The target was a methyltransferase domain-containing protein from Paenibacillus.

Target sequence: MTLTSFFRECDPKLKQVVIPLPSFWWSRPYEYAWASQYAQGCVLDAACGISHPFKFWLTEHCDEVHGCDLDPRILSHAAILQDIVVDFGEQEAAWIKQEGYLHRLKLLRADLGMLPYGNESFDTIFCISVFEHLPDAVKPAVMQEFHRTLKGGATLVMTLDYPLANPAFMVQAIQDSGFELKEPHDFSIPEDAITGQGLMCYRLLLTKKPSS

Starting minibinder sequence: MEKFAEYLSPEARAAYEELRRDRSFSKRAKFGGSEAIIKEFFDAHGLPFSDYFSIKTAYYYYKDRE

Structure prediction before any mutation:
């Protein structure tokens, strides 16, 4: 059967990902509910953000969790905790610190187009609401690095804002990169698509093509 | 104008230019700062907050090329 790409109002969502999510996050509760289903093994949260809690949740559900971001604050636990204070609150930051989540993560500052990981390192890469914001010139290299660092047959889990990343563009990018859709996607826009700030949000579940 | 802004869509570039001129933004926030604070400024200016992520990404990819 076909995976409906656009998130719908009727889709599952999470109120909390280790810590309660801010109410102004219109799509992230749905994105995290969906993406969490693919958490297994050694994973990368690509462009994982500073205060964003999905990387912490992954440490409870995966064998090994890597996160990377171009934001230099990714290298400082104090800066990460301060960003959580501002975005979520002092109680939430204290909880993250007390439970040791930052010590469970392998965090690096990295350009997604030149990842500091070996070939075939990851069982799953998460790219949550990131790719559409990259400059167009770097997008091919980013897809190539996701492909290189994924294990054979492994999964790339993406969410994207529409129309910032047009589905036709993404289909072409998938074809050019050696990925394939894990199952057929329906790119029609449903009447109950979630919306925020003039945008909708869609998901792509990709695998490395088998070698022939 | 900074060279990284040349890589932004016209919409994101206009948002960057408007916020850059806001002295309160320069003093209380910066690209790469806390999302909640930055969102306050985007809301105050009537700008779509999704433009922030495009600006931040272009900034980090291209600022050192200037």
């Amino acid at each position: 059967m076909t995976l409906t790409s656009f998130f719908r109002e009727c889709d599952p969502k999470l109120k909390q990902v280790v810590i309660p999510l801010p109410s102004f996050w219109w799509s992230r509760p749905y994105e995290y509910a969906w993406a969490s289903q693919y958490a297994q093994g050694c994973v990368l949260d690509a462009a994982c953000g500073i205060s964003h809690p999905f990387k912490f949740w992954l440490t409870e559900h995966c064998d090994e969790v890597h996160g990377c971001d171009l934001d230099p604050r990714i290298l400082s636990h104090a800066a990460i905790l301060q960003d959580i204070v501002v975005d979520f609150g002092e109680q939430e930051a204290a909880w993250i610190k007390q439970e040791g989540y930052l010590h469970r993560l392998k965090l690096l500052r990295a350009d997604l187009g030149m990842l500091p990981y070996g070939n075939e390192s990851f069982d799953t890469i998460f790219c949550i609401s990131v790719f559409e914001h990259l400059p167009d010139a770097v997008k091919p290299a980013v897809m190539q690095e996701f492909h290189r660092t994924l294990k054979g047959g492994a999964t790339l889990v993406m969410t994207l804002d529409y129309p910032l990343a047009n589905p036709a563009f993404m289909v072409q990018a998938i074809q050019d990169s050696g990925f394939e859709l894990k199952e057929p996607h329906d790119f029609s826009i449903p009447e109950d698509a979630i919306t925020g700030q003039g945008l909708m949000c869609y998901r792509l579940l990709l695998t490395k093509k088998p070698s022939s | 104008m900074e060279k990284f802004a040349e890589y932004l869509s016209p919409e994101a570039r206009a948002a960057y230019e408007e916020l850059r001129r806001d002295r309160s933004f320069s003093k209380r926030a910066k690209f790469g700062g806390s999302e909640a604070i930055i969102k306050e400024f985007f809301d105050a200016h009537g700008l779509p907050f999704s433009d922030y992520f495009s600006i931040k990404t272009a900034y980090y990819y291209y600022k050192d090329r200037e």

Every structure and binding outcome here came from computational prediction, and none was measured.

The first step changed the binder's Phe53 to Arg, and the complex was predicted to form less readily. Phe53, in the fifth helix, had rested against the target's His133, whereas the variant could not be placed on the target with confidence. A flexible, charged side chain was probably a poor substitute for an aromatic ring beside that histidine. The starting design remained the running best.

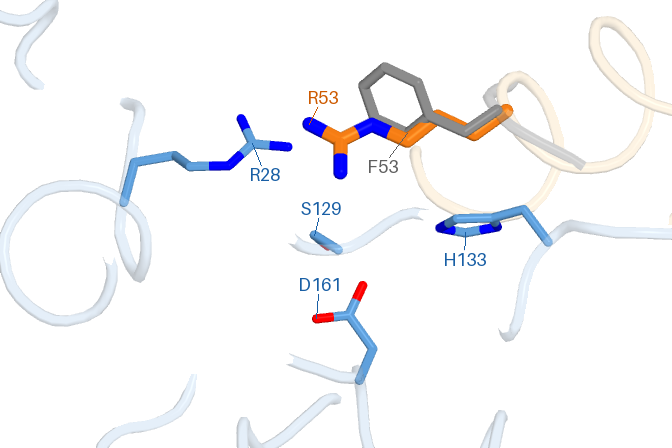
Phe53 to Arg near the target's Arg28, His133 and Asp161, with the old side chain gray, the new one orange and target residues blue. Each close-up shows one of several predicted models, with close polar atoms joined by dashes; the text follows the consensus of the predictions, so the two can differ.

The Thr57 to His variant was compared with the running best, and its predicted binding was judged far worse. One helical turn beyond Phe53, the binder's threonine had fitted against the target's His133 and Leu134. With histidine, no reliable complex emerged, suggesting that the spot had too little room for a ring. Thr57 stayed.

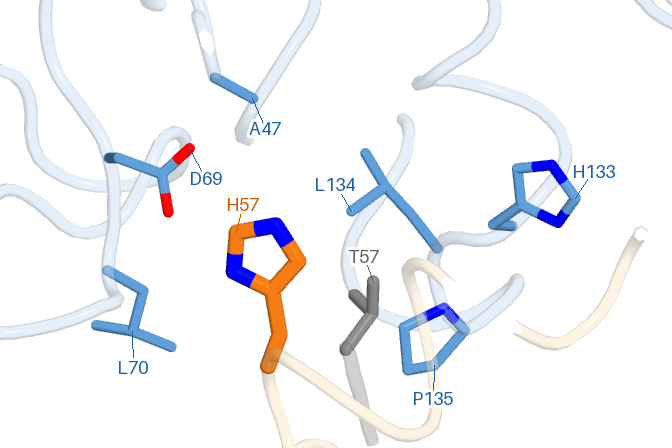
Thr57 to His beside the target's Leu70, His133, Leu134 and Pro135.

Carrying Phe53 to Asn, the binder fell far short of the running best in modelled binding. Its placement was uncertain, with no dependable replacement for the contact with the target's His133. Both a long charged residue and a short neutral one had now fared worse here, which pointed to the broad, nonpolar face of phenylalanine as the useful feature.

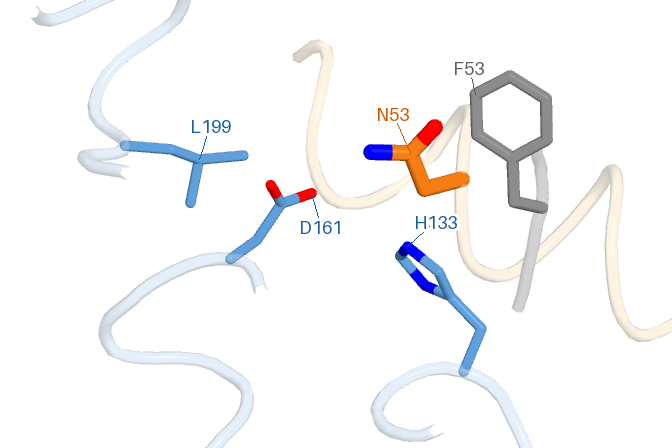
Phe53 to Asn near the target's His133, Asp161 and Leu199.

With Ala36 to Arg in place, the target was predicted to be engaged better than by the running best. In the binder's fourth helix, alanine had touched the target's Asp87 and hydrogen-bonded to it through the backbone. Arginine kept both contacts, lay against the target's Phe24, and donated hydrogen bonds to the backbone of Val86 and Asp87. Its length and polar tip likely accounted for the gain, even though the binder's Lys63 now sat near the like-charged Arg109 of the target. This variant became the running best.

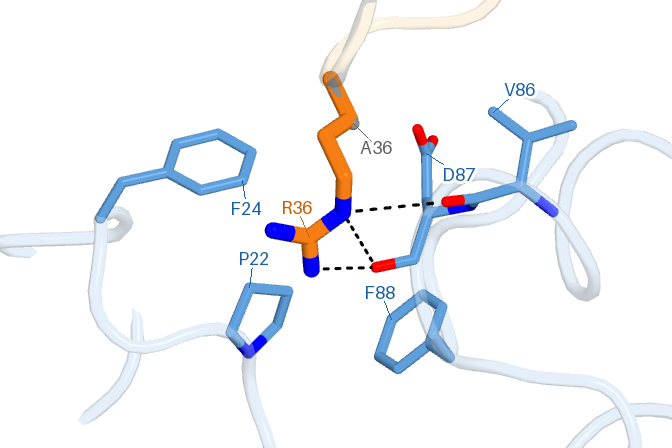
Ala36 to Arg among the target's Phe24, Val86, Asp87 and Phe88.

Variant Phe49 to Gln behaved in the prediction as a severely compromised binder. Phe49, in the fifth helix, had only grazed the target's Phe24 and Gln197, yet the glutamine variant had no trustworthy bound position. Such light contacts hardly explained the loss, and the ring may also have supported the binder's own fold. The change was dropped.

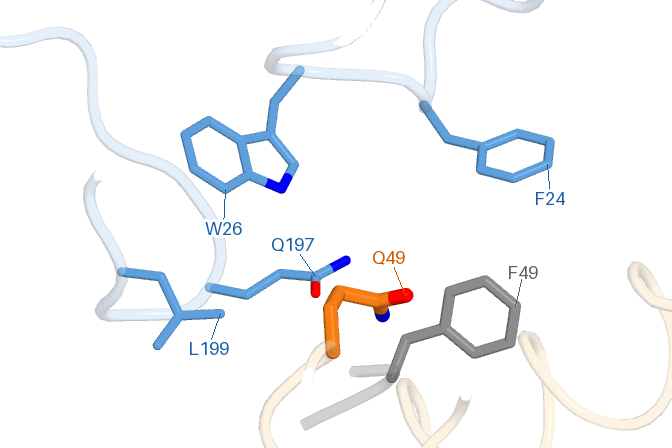
Phe49 to Gln, with the variant overlaid on the earlier design's pose, near the target's Phe24 and Gln197.

Introduced into the running best, Glu35 to Tyr was a large setback for computed binding. From the fourth helix, the glutamate had made hydrogen bonds to the target's Trp25 and His52, while its backbone bonded to Asp87. The tyrosine variant did not dock convincingly. A carboxylate can accept hydrogen bonds from two ring nitrogens at once, which a bulky phenol was unlikely to reproduce. Glu35 was retained.

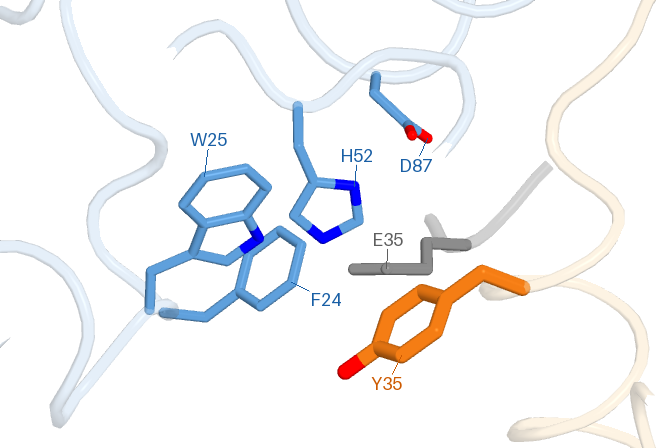
Glu35 to Tyr beside the target's Phe24, Trp25, His52 and Asp87.

Upon changing Tyr61 to Ile, the modelled complex formed more readily. This fifth-helix tyrosine had packed against the target's Leu70, Asp111, Leu134, Pro135 and Val138, and hydrogen-bonded to Asp111 and the backbone of Leu112. Isoleucine kept only Leu70, Pro135 and Val138, and the binder's Thr57 also lost touch with His133. Lost contacts alone could not explain an improvement, but a compact aliphatic side chain may have sat more comfortably on this nonpolar patch. Ile61 joined Arg36 in the running best.

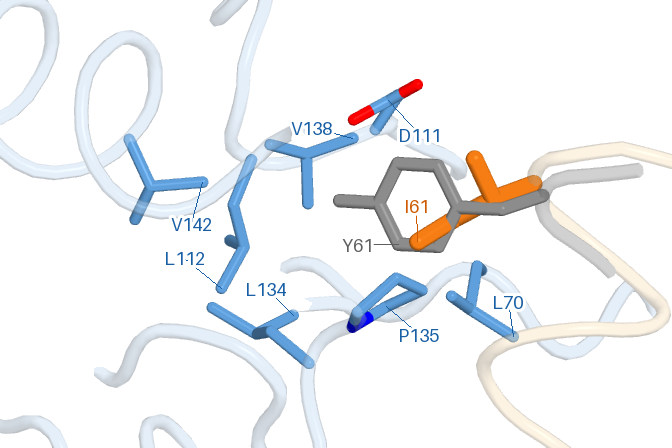
Tyr61 to Ile among the target's Leu70, Asp111, Leu134, Pro135 and Val138.

The Ser34 to Asp variant was assessed next, and its binding was predicted to be much worse. Ser34, in the loop before the binder's fourth helix, had hydrogen-bonded to the target's Asp83 and touched Val86. Aspartate left the binding geometry unresolved. It probably failed to replace the serine's donor hydroxyl and brought negative charge too close to the target's Asp83 and Asp87. It was not kept.

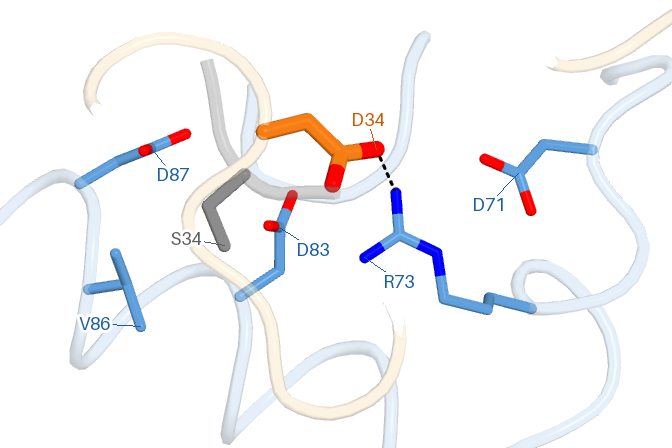
Ser34 to Asp near the target's Asp83, Val86 and Asp87.

The binder bearing Arg36 to His greatly underperformed the running best in predicted binding. Arginine had lain against the target's Phe24 and bonded to the backbone of Val86 and Asp87, while histidine gave no credible bound arrangement. Since the still smaller alanine had been tolerated, shorter reach was not the whole explanation, and a rigid ring close to the helix may have fitted badly. Arg36 remained.

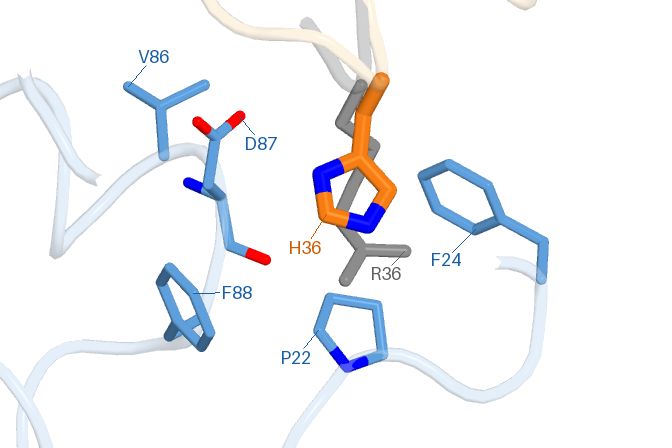
Arg36 to His among the target's Phe24, Val86, Asp87 and Phe88.

With Glu35 to Leu, the target was expected to be engaged far more poorly than by the running best. Glutamate had been touching the target's Phe24 as well as bonding to Trp25, His52 and Asp87, and the leucine variant could not be confidently positioned. Leucine is close to glutamate in size, but its side chain cannot hydrogen-bond. Taken with tyrosine, it suggested that the site needed the carboxylate, so Glu35 stayed.

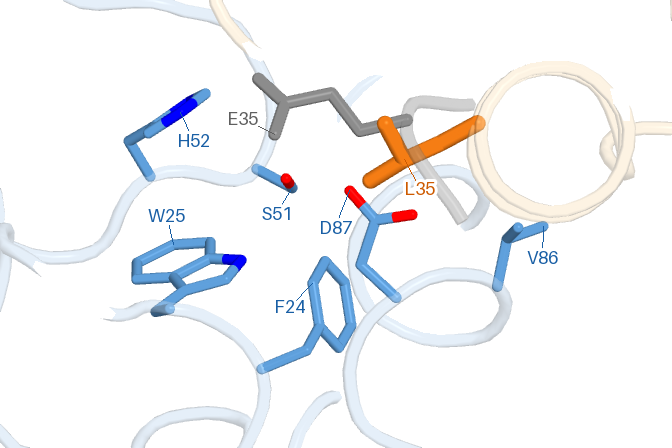
Glu35 to Leu beside the target's Phe24, Trp25, His52 and Asp87.

Variant Lys30 to Phe behaved as a greatly improved binder in the prediction. Neither residue at this position in the third helix made a persistent contact with the target, so the contacts offered no explanation. Phenylalanine may have steadied the binder just ahead of Gly32, Ser34 and Glu35, which did meet the target. Phe30 was carried forward with Arg36 and Ile61.

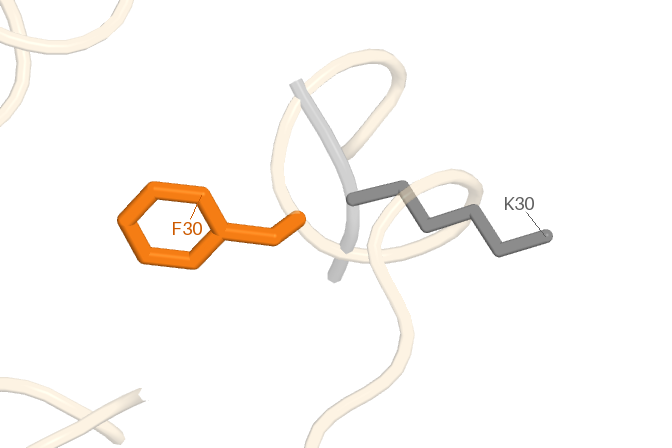
Lys30 to Phe, with no target residue close enough to be drawn.

Brought into this new running best, Ser54 to Asn was roughly neutral for predicted binding. The fifth-helix serine had hydrogen-bonded to the target's His133, and asparagine bonded to the backbone of that same residue. Elsewhere, the binder's Glu35 lost its bond to the target's Trp25. Either small polar residue seemed able to serve here, and the running best kept serine.

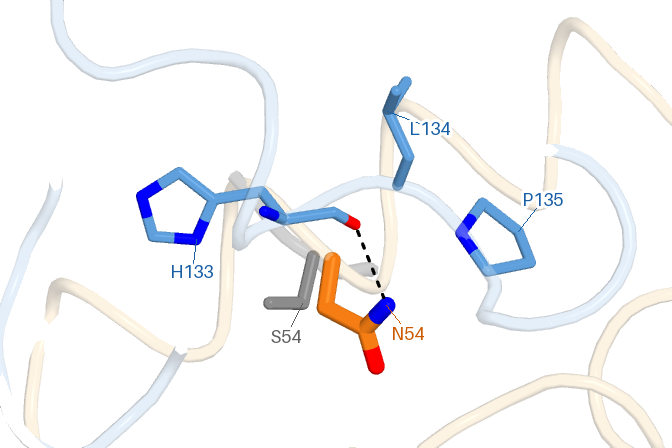
Ser54 to Asn near the target's His133, Leu134 and Pro135.

Upon changing Arg36 to Glu, the complex was predicted to form much less readily, and no dependable bound structure was found. Glutamate's side chain could not donate arginine's hydrogen bonds to the backbone of the target's Val86 and Asp87, and it was probably repelled by the Asp87 carboxylate. Of the residues tried here, only arginine combined reach, flexibility and a donor tip, and it stayed.

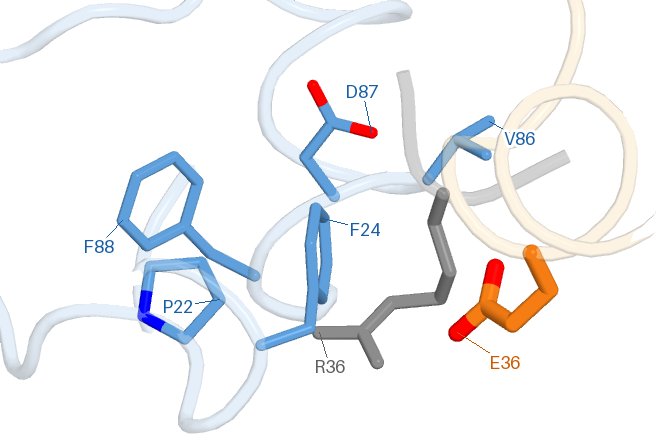
Arg36 to Glu, with the variant overlaid on the earlier design's pose, near the target's Phe24, Val86 and Asp87.

The Phe49 to Trp variant was set against the running best, and its computed binding was judged far worse. A backbone hydrogen bond to the target's Gln197 gave way to packing against that residue. The binder's Glu35 also lost its contact with the target's Phe24 and its bonds to Trp25 and Asp87, so the larger ring may have disturbed the neighboring helix. With glutamine also disfavored, the position appeared to need both the size and the nonpolar character of phenylalanine, which was kept.

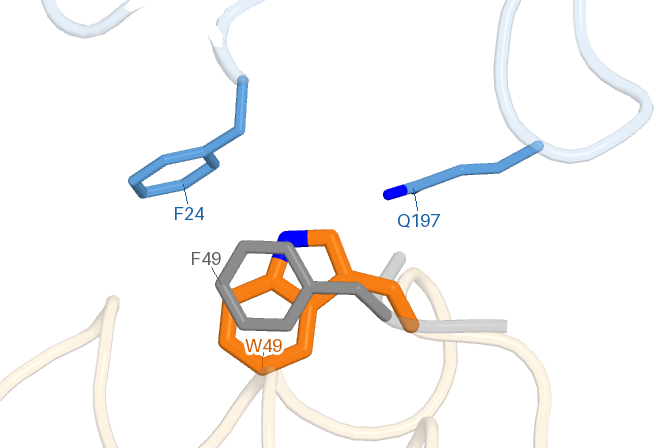
Phe49 to Trp beside the target's Phe24 and Gln197.

Carrying Tyr62 to Ala, the binder trailed the running best by a wide margin in modelled binding. Near the end of the fifth helix, Tyr62 had rested on the target's Pro135. Alanine made no lasting contact, and the binder sat differently on the target. Aromatic rings pack well against proline, and this pairing may have helped set the binder's orientation. The change was discarded.

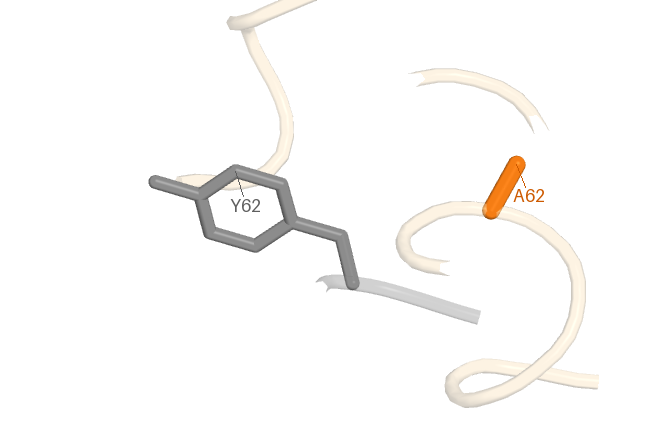
Tyr62 to Ala, with the old binder overlaid on the new pose and no target residue close enough to be drawn.

With Phe31 to Glu in place, predicted engagement of the target was much poorer than with the running best. Phe31, in the third helix, had only brushed the target's Asp71, and the variant had no well-defined placement. Glutamate may have been repelled by that aspartate, or the missing ring may have loosened the binder's own packing. Phe31 was retained.

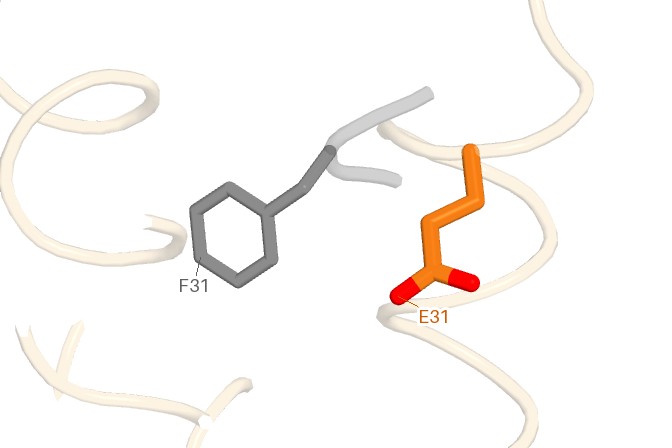
Phe31 to Glu, with the variant overlaid on the earlier design's pose and no target residue close enough to be drawn.

Variant Ala58 to Met was modelled as a badly compromised binder. The fifth-helix alanine had scarcely reached the target's Pro135, whereas methionine packed against it. The added contact did not account for the loss, although the longer side chain may have crowded a region already occupied by the binder's Ile61 and Tyr62. Ala58 stayed.

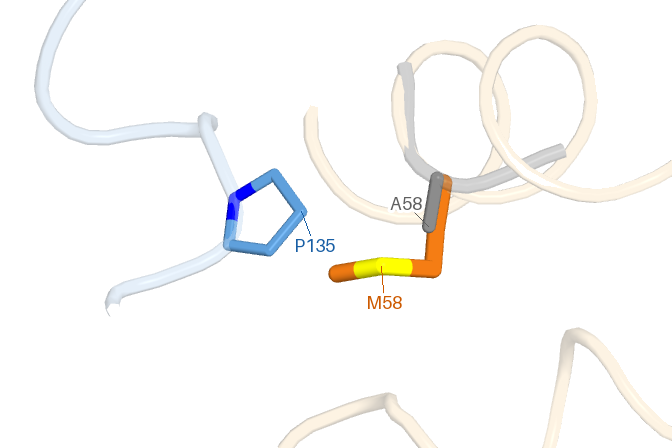
Ala58 to Met beside the target's Pro135.

Introduced into the running best, Tyr62 to Glu was a major setback for predicted binding. The ring that had covered the target's Pro135 was gone, and the variant could not be docked with any certainty. As with alanine, the likely cause was the loss of a broad surface against the proline. Tyr62 was kept.

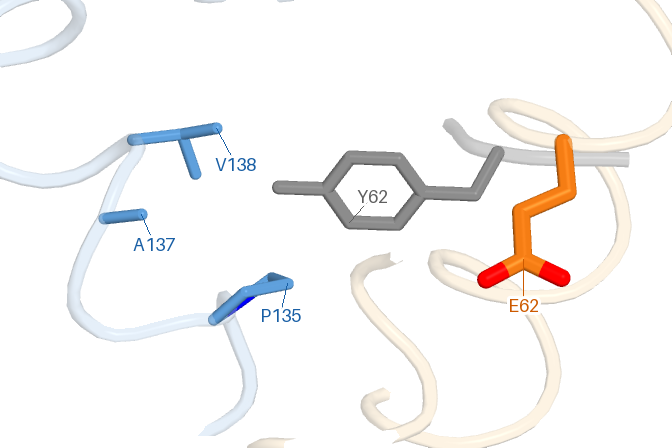
Tyr62 to Glu near the target's Pro135, Ala137 and Val138.

The best design overall combined Lys30 to Phe, Ala36 to Arg and Tyr61 to Ile. It was predicted to bind far better than the starting design, with a confidently modelled interface.

Final sequence: MEKFAEYLSPEARAAYEELRRDRSFSKRAFFGGSERIIKEFFDAHGLPFSDYFSIKTAYYIYKDRE

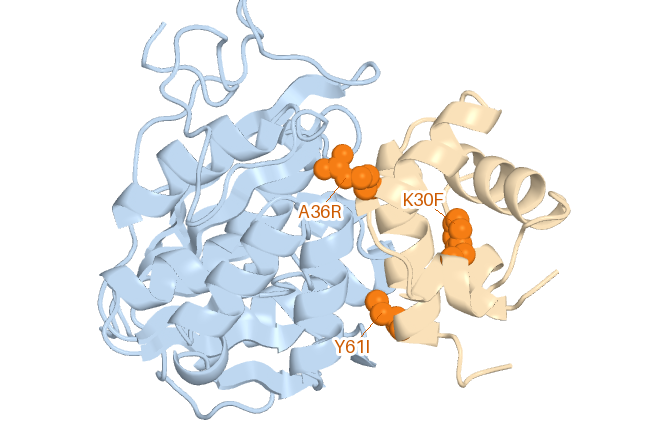
The whole final complex, with the target pale blue, the binder pale orange and the side chains that differ from the start as orange spheres.

The predictions favored a binder that held two regions of this target. The first was largely polar. It called for a small hydrogen-bond donor at binder position 34 facing the target's Asp83, a glutamate at 35 for Trp25 and His52, and an arginine at 36 that could lie against Phe24 and reach the backbone of Val86 and Asp87. The binder's Gly32, Gly33, Ile37 and Lys39 added contacts nearby, but were never varied.

The second region, met by the fifth helix, favored closely fitted, mostly nonpolar side chains. These were phenylalanine at 53 against the target's His133, a compact threonine at 57 against Leu134, isoleucine at 61 on Leu70, Pro135 and Val138, and tyrosine at 62 on Pro135. Serine or asparagine at 54 could bond to His133. The binder's Lys56, in a salt bridge with the target's Asp71, and Tyr60, against Leu70, Asp71 and Pro72, also went untested. Phenylalanine was preferred at binder positions 30, 31 and 49 despite little or no packing against the target.

The predictions disfavored acidic residues at 31, 34 and 36, near the target's aspartates, and extra bulk at 49, 57 and 58. They also went against histidine at 36 and against giving up the carboxylate at 35 or the rings at 49, 53 and 62.